Design review of a minibinder against a Streptomycetaceae peptidoglycan binding-like domain

The surface covered by this binder combined a short stretch of strand and loop, rich in aromatic side chains, with neighboring helices that presented charged groups, exposed backbone and a phenylalanine near the end of the chain. It belonged to a peptidoglycan binding-like domain-containing protein from Streptomycetaceae, and the binder was a minibinder of 64 residues with three helices. All structures and binding effects described here were predicted by computation, and none was measured.

Target sequence: MKATGKRAVRNTAMLGAVVAAVAGLTATPAQAQYSYWQACMQEVGSYHYLGWDLPNVTLGKGSGGVCVKELQSDLVQLGLVPSQDVANFVDGDFGDKTYDAVVAYQRKYSDAGGVDGLVGRNTWHGLIARTEFE

Starting binder sequence: QLSQEELVDLLAYLAWKRRGGLSDAEKPNKPVVEPAPNDPDTILYYQVFEELKERKAERERAAQ

A model of the two together, with the target as the first chain:
């Protein structure tokens, strides 16, 4: 099988949930392994592309919510947030500091397809590939 | 041999190329379409993807 798109394994997922899995049982509802990634895709929908399930949303300045928290976590992981801002960066509000970090990402990686401060299909793929494998 | 960073850059480049080099500001009129599985760039993409997954698994084993 080609690609798995196993975003569920971003390892933020065992947030105190306990899975009481037994052969033949369904997954326990209370131990569903949510990350911001999974919560974002549940909220906005997803599409499958080249082995990933990706958030079906374009984020920009003014966006809010769990998809913005996922973006912000990715930008911190990639070292694109000034150290003085890291402690408060993942707040779910796409403001000027998040915009600056997205632009820094897009300037660094040409596969983003341009520097516009928008997190769409190219930027989402690059963010996920880099945070999953780096 | 390519570094991990170079492989991830190649993976991301091939995905962008498969989308026709569009920007994130593009709002295509049609849904996202998977490329043909026998296309050489798609084959290379998944070869790189599998290599990256194997390297990650090796790092996780080494960290135990």
């Amino acid at each position: 099988m080609k690609a798995t798109g196993k975003r569920a394994v971003r390892n933020t997922a065992m947030l105190g949930a306990v899975v009481a899995a037994v052969a033949g049982l369904t997954a326990t509802p209370a131990q569903a392994q949510y990350s911001y990634w999974q919560a974002c895709m549940q909220e906005v929908g997803s599409y499958h592309y080249l082995g990933w399930d990706l958030p079906n949303v374009t984020l920009g300045k003014g966006s809010g919510g769990v998809c913005v928290k996922e973006l912000q976590s990715d930008l911190v992981q990639l070292g694109l947030v000034p150290s003085q801002d890291v402690a408060n960066f993942v707040d779910g509000d796409f403001g000027d500091k998040t915009y600056d970090a997205v632009v820094a990402y897009q300037r660094k990686y040409s596969d983003a397809g341009g520097v516009d401060g928008l997190v769409g299909r190219n930027t989402w793929h690059g963010l996920i590939a880099r945070t999953e494998f780096e | 041999q390519l570094s991990q960073e170079e492989l991830v850059d190649l993976l991301a480049y091939l995905a962008w190329k498969r989308r026709g080099g569009l920007s994130d500001a593009e709002k295509p009129n049609k849904p996202v379409v998977e490329p043909a599985p026998n296309d050489p760039d798609t084959i290379l993409y998944y070869q790189v993807f599998e290599e990256l997954k194997e390297r990650k698994a090796e790092r996780e084993r080494a960290a135990q």

In the starting model, the binder's first helix lay across target D111, H125 and R130, its second met target G120 to T123, and its third covered target L50, W52 and F133. Each candidate was made from the best design so far and compared with it.

Y45D was predicted to be severely detrimental to binding relative to the starting design. Y45, in the binder's third helix, had rested against target L50 and H125 while hydrogen bonding to W52, H125 and the L50 backbone. The aspartate candidate could not be placed reliably on the target. A short, charged side chain probably could not replace a ring that supplied both packing and reach.

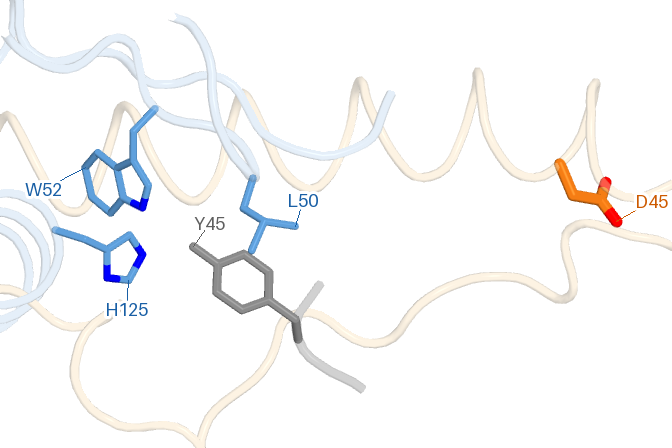
Y45D is overlaid on the earlier pose, with the old side chain in gray, the new one in orange and target L50, W52 and H125 in blue. Dashes in these pictures mark polar contacts in a single prediction; a bond that most other predictions lack is treated as absent in the text.

Following K27N, the target was expected to be bound better. The lysine, in the binder's second helix, had no stable partner, and the asparagine only grazed target R121. Binder R19 also traded a hydrogen bond to target N122 for one to Y47. Removing a positive charge near the target's arginine may have helped, and the replacement was carried forward.

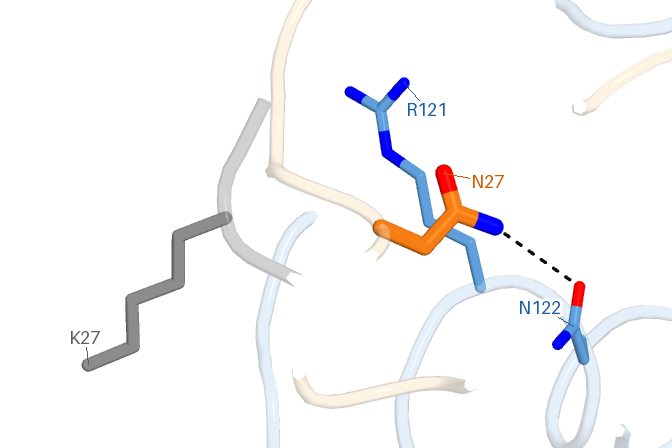
K27N is shown near target R121 and N122, with the old binder overlaid on the new pose.

For A12V, the computed verdict on binding was strongly unfavorable. The alanine in the first helix had touched target D111, and valine reached H125 and G126 as well. Meanwhile binder W16 lost its packing against target D111, and binder R18 lost target Y49. The branched side chain may have unsettled its neighbors in this particular design, and alanine stayed.

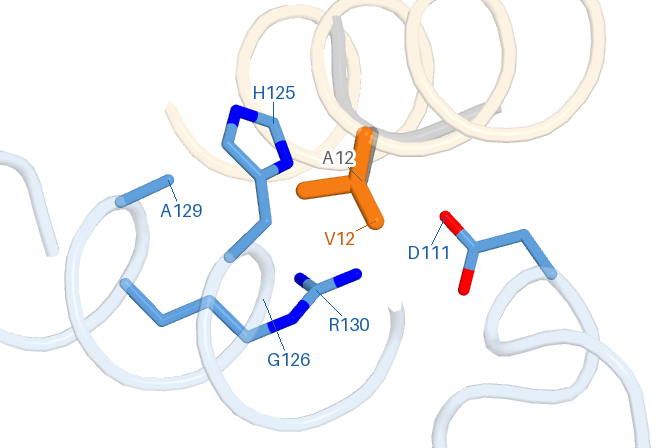
A12V is shown with target D111, H125, G126, A129 and R130.

According to the model, R18G likely enhanced binding. The arginine, in the first helix, had leaned on target Y49, which glycine hardly reached. However, the backbone of binder R19 gained a hydrogen bond to that tyrosine, binder E34 packed against it, and binder W16 met target N122. Removing the long side chain plausibly let the surrounding residues settle closer. K27N+R18G became the best design so far.

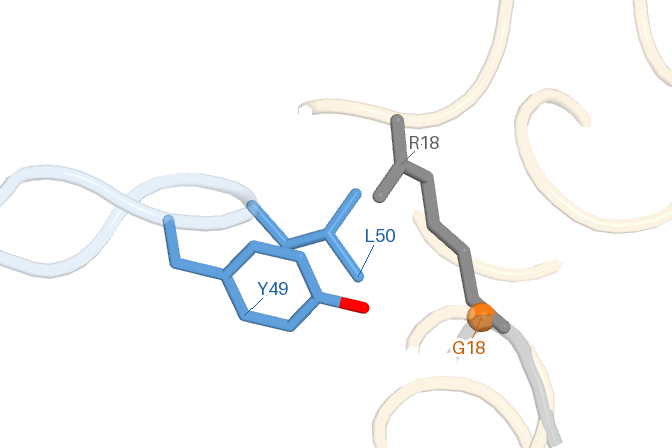
R18G is shown beside target Y49 and L50.

Relative to that design, Y13F was predicted to bind about the same. Either ring at this first-helix position only brushed target D111, so the tyrosine hydroxyl appeared to contribute little. Binder V32 lost contact with target R121 at no evident cost, and the replacement was not kept.

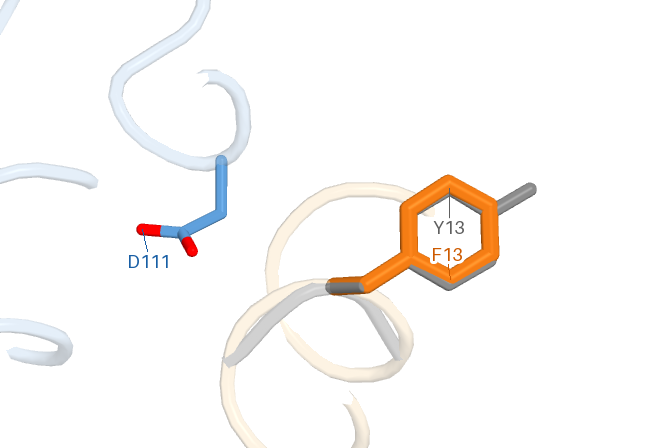
Y13F is shown near target D111.

The A12S+R19Q candidate was expected to bind about as tightly as the best design so far. In the first helix, serine preserved alanine's contact with target D111. Glutamine kept arginine's packing and backbone hydrogen bond with target Y49, and hydrogen bonded to target R121 where arginine had packed against it. A positive charge at binder position 19 thus seemed dispensable in this pairing, which was not adopted.

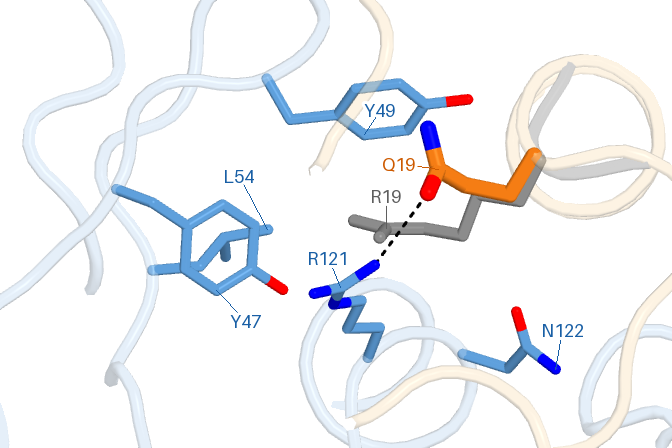
R19Q is shown with target Y47, Y49, L54, R121 and N122.

A15N was predicted to be neutral for binding. Binder A15, in the first helix, had sat against target H125 and hydrogen bonded through its backbone to target Y49. Asparagine kept the packing but lost the bond, while binder R19 lost its own backbone bond to that tyrosine and gained contact with target Y47. Gains and losses may have balanced, and alanine was retained.

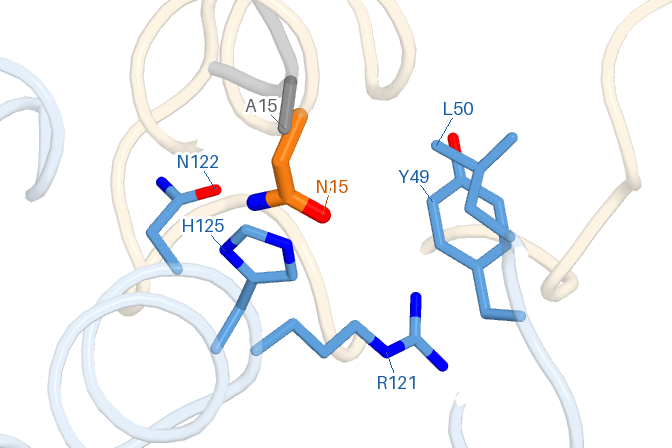
A15N is shown with target Y49, L50, R121, N122 and H125.

After G18Y, the target was expected to be bound less well. The ring made only glancing contact with target Y49 and L50, while binder R19 lost its backbone bond to target Y49 and binder L11 lost target F133. Together with the arginine result, this suggested that a large side chain here cost more than it returned. Glycine stayed.

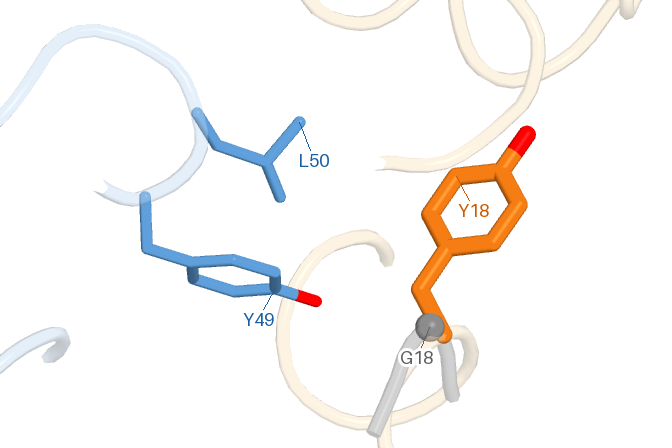
G18Y is shown beside target Y49 and L50.

The modelled binding verdict on A15I was strongly unfavorable, and the candidate was dropped. Isoleucine still touched target H125 but lost the backbone bond to target Y49. Asparagine had lost that bond without penalty, so a likelier cause was the bulk of a beta-branched side chain shifting the first helix. Consistent with that, binder V8 and W16 lost contact with target A129 and N122, respectively.

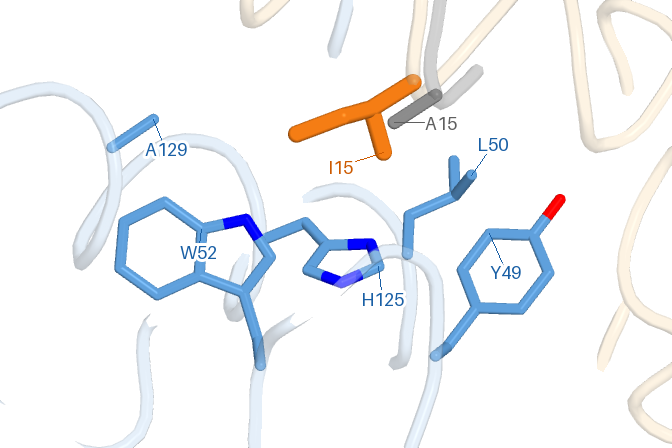
A15I is shown with target Y49, L50, W52, H125 and A129.

The model indicated that Q4T+P28A likely enhanced binding. In the first helix, threonine gave up glutamine's hydrogen bond to the backbone of target F133. In the second, alanine skimmed target T58 and R121 just as proline had. Binder N27 gained a hydrogen bond to target N122, and binder V8 reached target E134. Removing proline may have eased the second helix, but neither replacement was tested alone. Both joined K27N+R18G in the best design so far.

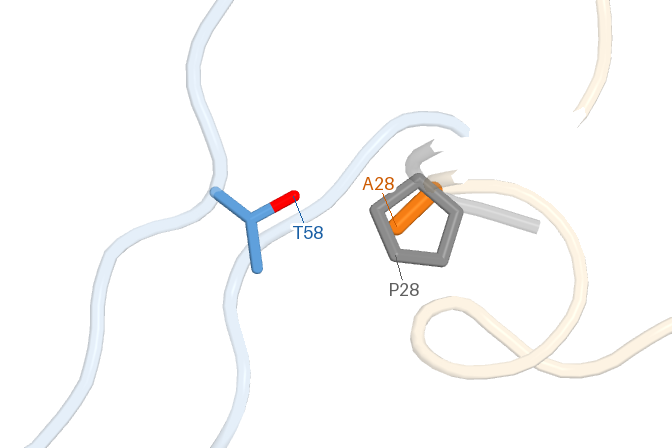
P28A is shown near target T58.

Against this new reference, D24Q+Y45A was predicted to bind far worse. Binder D24, in the second helix, had hydrogen bonded to the target backbone from G120 through T123, where a helix begins and a short carboxylate is a natural partner. Glutamine bonded instead to target D116 and the L118 backbone. Alanine at binder position 45 lost the tyrosine's hold on target L50, W52 and H125. Both networks were lost together, so their shares of the penalty could not be separated, and the pair was discarded.

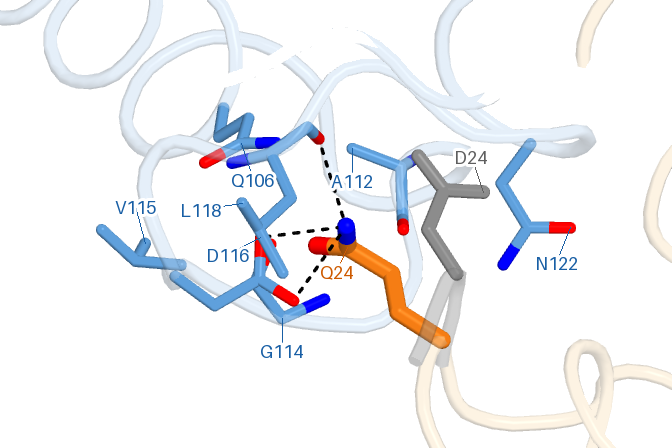
D24Q is shown among target residues including A112, D116, L118 and N122.

The D9A+R59L candidate was expected to hold the target about as tightly as the best design so far. Alanine in the first helix removed a salt bridge to target R130, but also removed a negative charge near target D111 and E134, which may have compensated. Leucine in the third helix lost arginine's hydrogen bond to the backbone of target F133. Neither was carried forward.

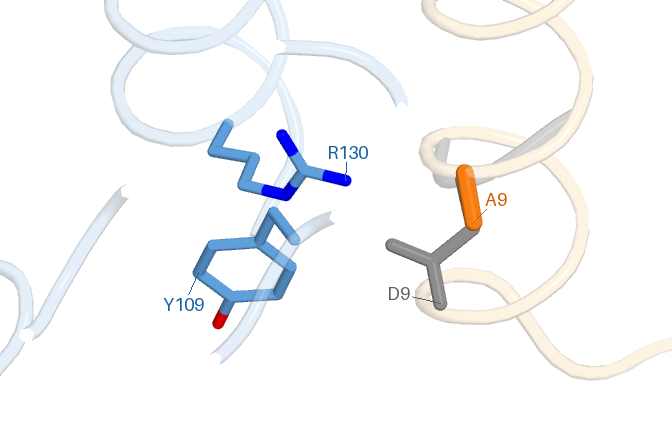
D9A is shown with target Y109 and R130.

A12V, now made on a design that also carried Q4T+R18G+P28A, was predicted to be neutral for binding. Valine kept the contact with target D111 and added G126 and R130, and this time binder W16 held on to target D111. The earlier penalty therefore seemed to depend on the surrounding design and could not be blamed on size alone. Alanine remained.

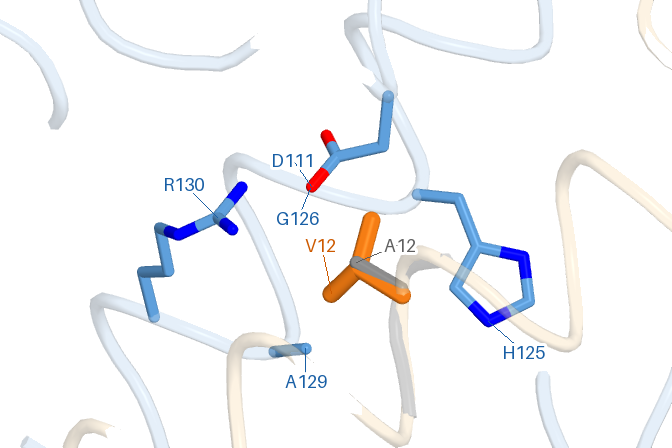
A12V is shown in this design with target D111, H125, G126, A129 and R130.

With A12L, the target was expected to be bound about equally well. Leucine extended beyond target D111 to H125, G126, A129 and R130, but binder A15 and Y45 both lost their packing against target H125. The new contacts appeared to come at the expense of existing ones, and leucine was not adopted.

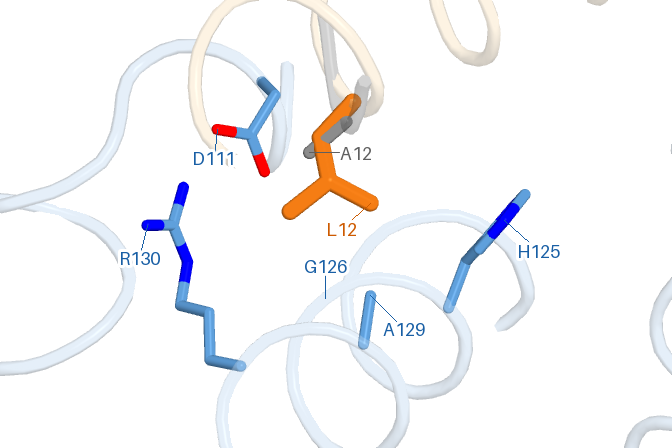
A12L is shown with target D111, H125, G126, A129 and R130.

For N27H+L52I, the computed verdict on binding was unfavorable. Histidine in the second helix reproduced asparagine's contacts with target R121 and N122, and isoleucine in the third still lay against target F133. Although binder V32 lost target Y49, the contacts did not clearly explain the decline or assign it to either replacement. The pair was set aside.

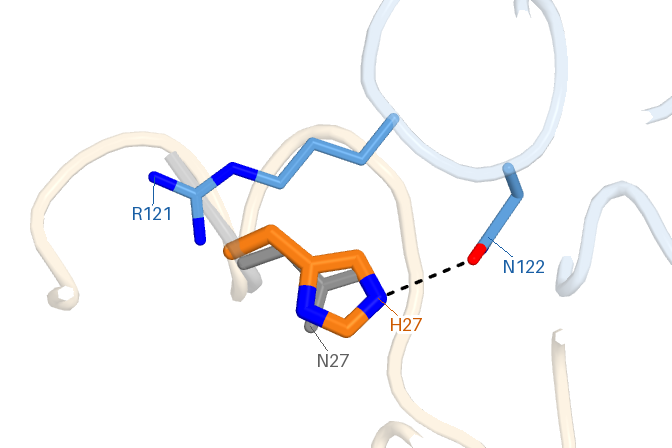
N27H is shown with target R121 and N122.

By the model's account, R19N+F49L likely had little effect on binding. Asparagine in the first helix kept the hydrogen bonds to target Y49 and N122 but lost arginine's packing and its bond to target R121. Leucine in the third helix kept target F133 while giving up M1, G51 and W52. The retained contacts may have been the more important ones, and the best design so far was unchanged.

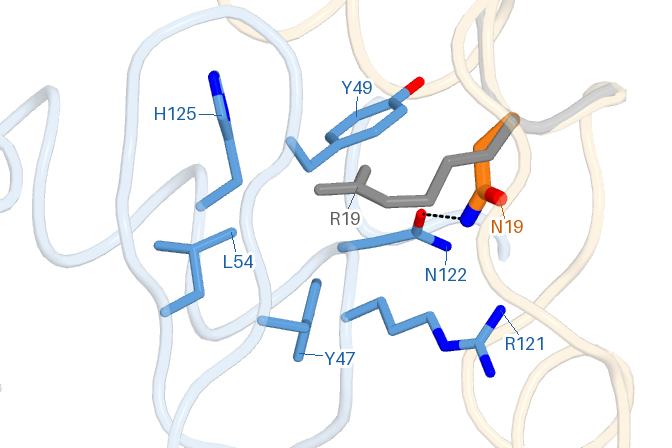
R19N is shown with target Y47, Y49, L54, R121, N122 and H125.

Relative to the best design so far, Y13D+L22Q was predicted to bind about the same. Binder position 13 remained at the fringe of target D111, probably too loosely engaged for the added negative charge to matter. Binder position 22, in a loop, bonded to target N122 through its backbone, which glutamine could do as readily as leucine. Neither replacement was kept.

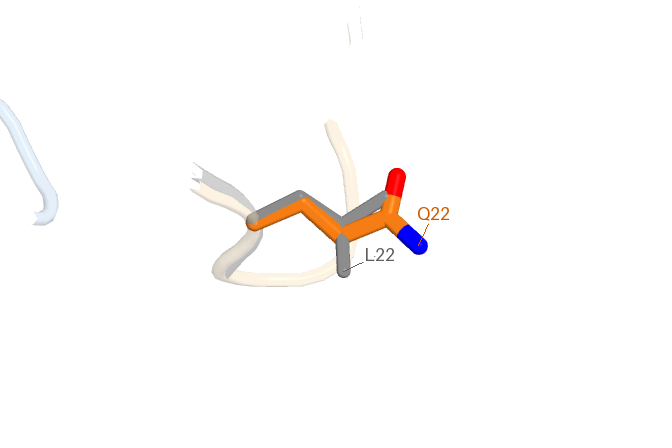
L22Q is shown with no target residue close enough to be drawn.

The best design overall was Q4T+R18G+K27N+P28A. It ranked far above the start in predicted binding, and its interface was modelled with confidence.

Final binder sequence: QLSTEELVDLLAYLAWKGRGGLSDAENANKPVVEPAPNDPDTILYYQVFEELKERKAERERAAQ

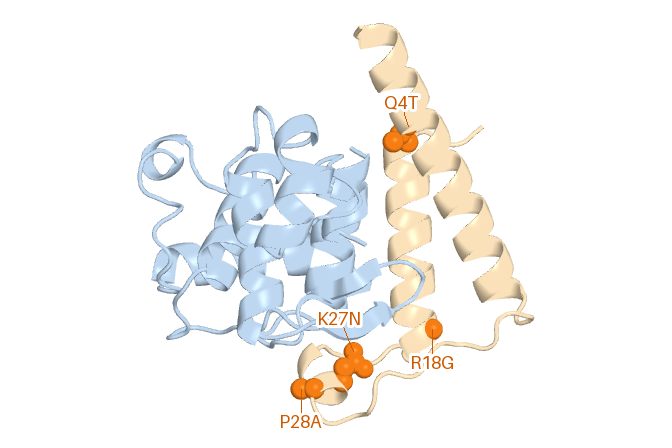
The whole final complex is shown with the target in pale blue, the binder in pale orange and the side chains that differ from the start as orange spheres.

Taken together, the predictions favored a binder with tyrosine at position 45, packing and hydrogen bonding among target L50, W52 and H125, and aspartate at position 24, facing the target backbone from G120 to T123. The case for the aspartate rested on its contacts and a paired replacement. Nonpolar binder residues L11, F49 and L52 covered target F133, while the first helix did best with glycine at 18 and alanine or asparagine at 15. Asparagine was preferred to lysine at binder position 27, beside target R121, and T4 with A28 was favored as a pair.

Binder positions 9, 13, 19, 22, 49 and 59 tolerated the replacements tried, mostly in pairs. The predictions argued against removing the tyrosine at 45, placing isoleucine at 15, putting a large side chain at 18, or combining H27 with I52. Enlarging binder position 12 added contacts without ever improving predicted binding, so alanine remained the safer choice there.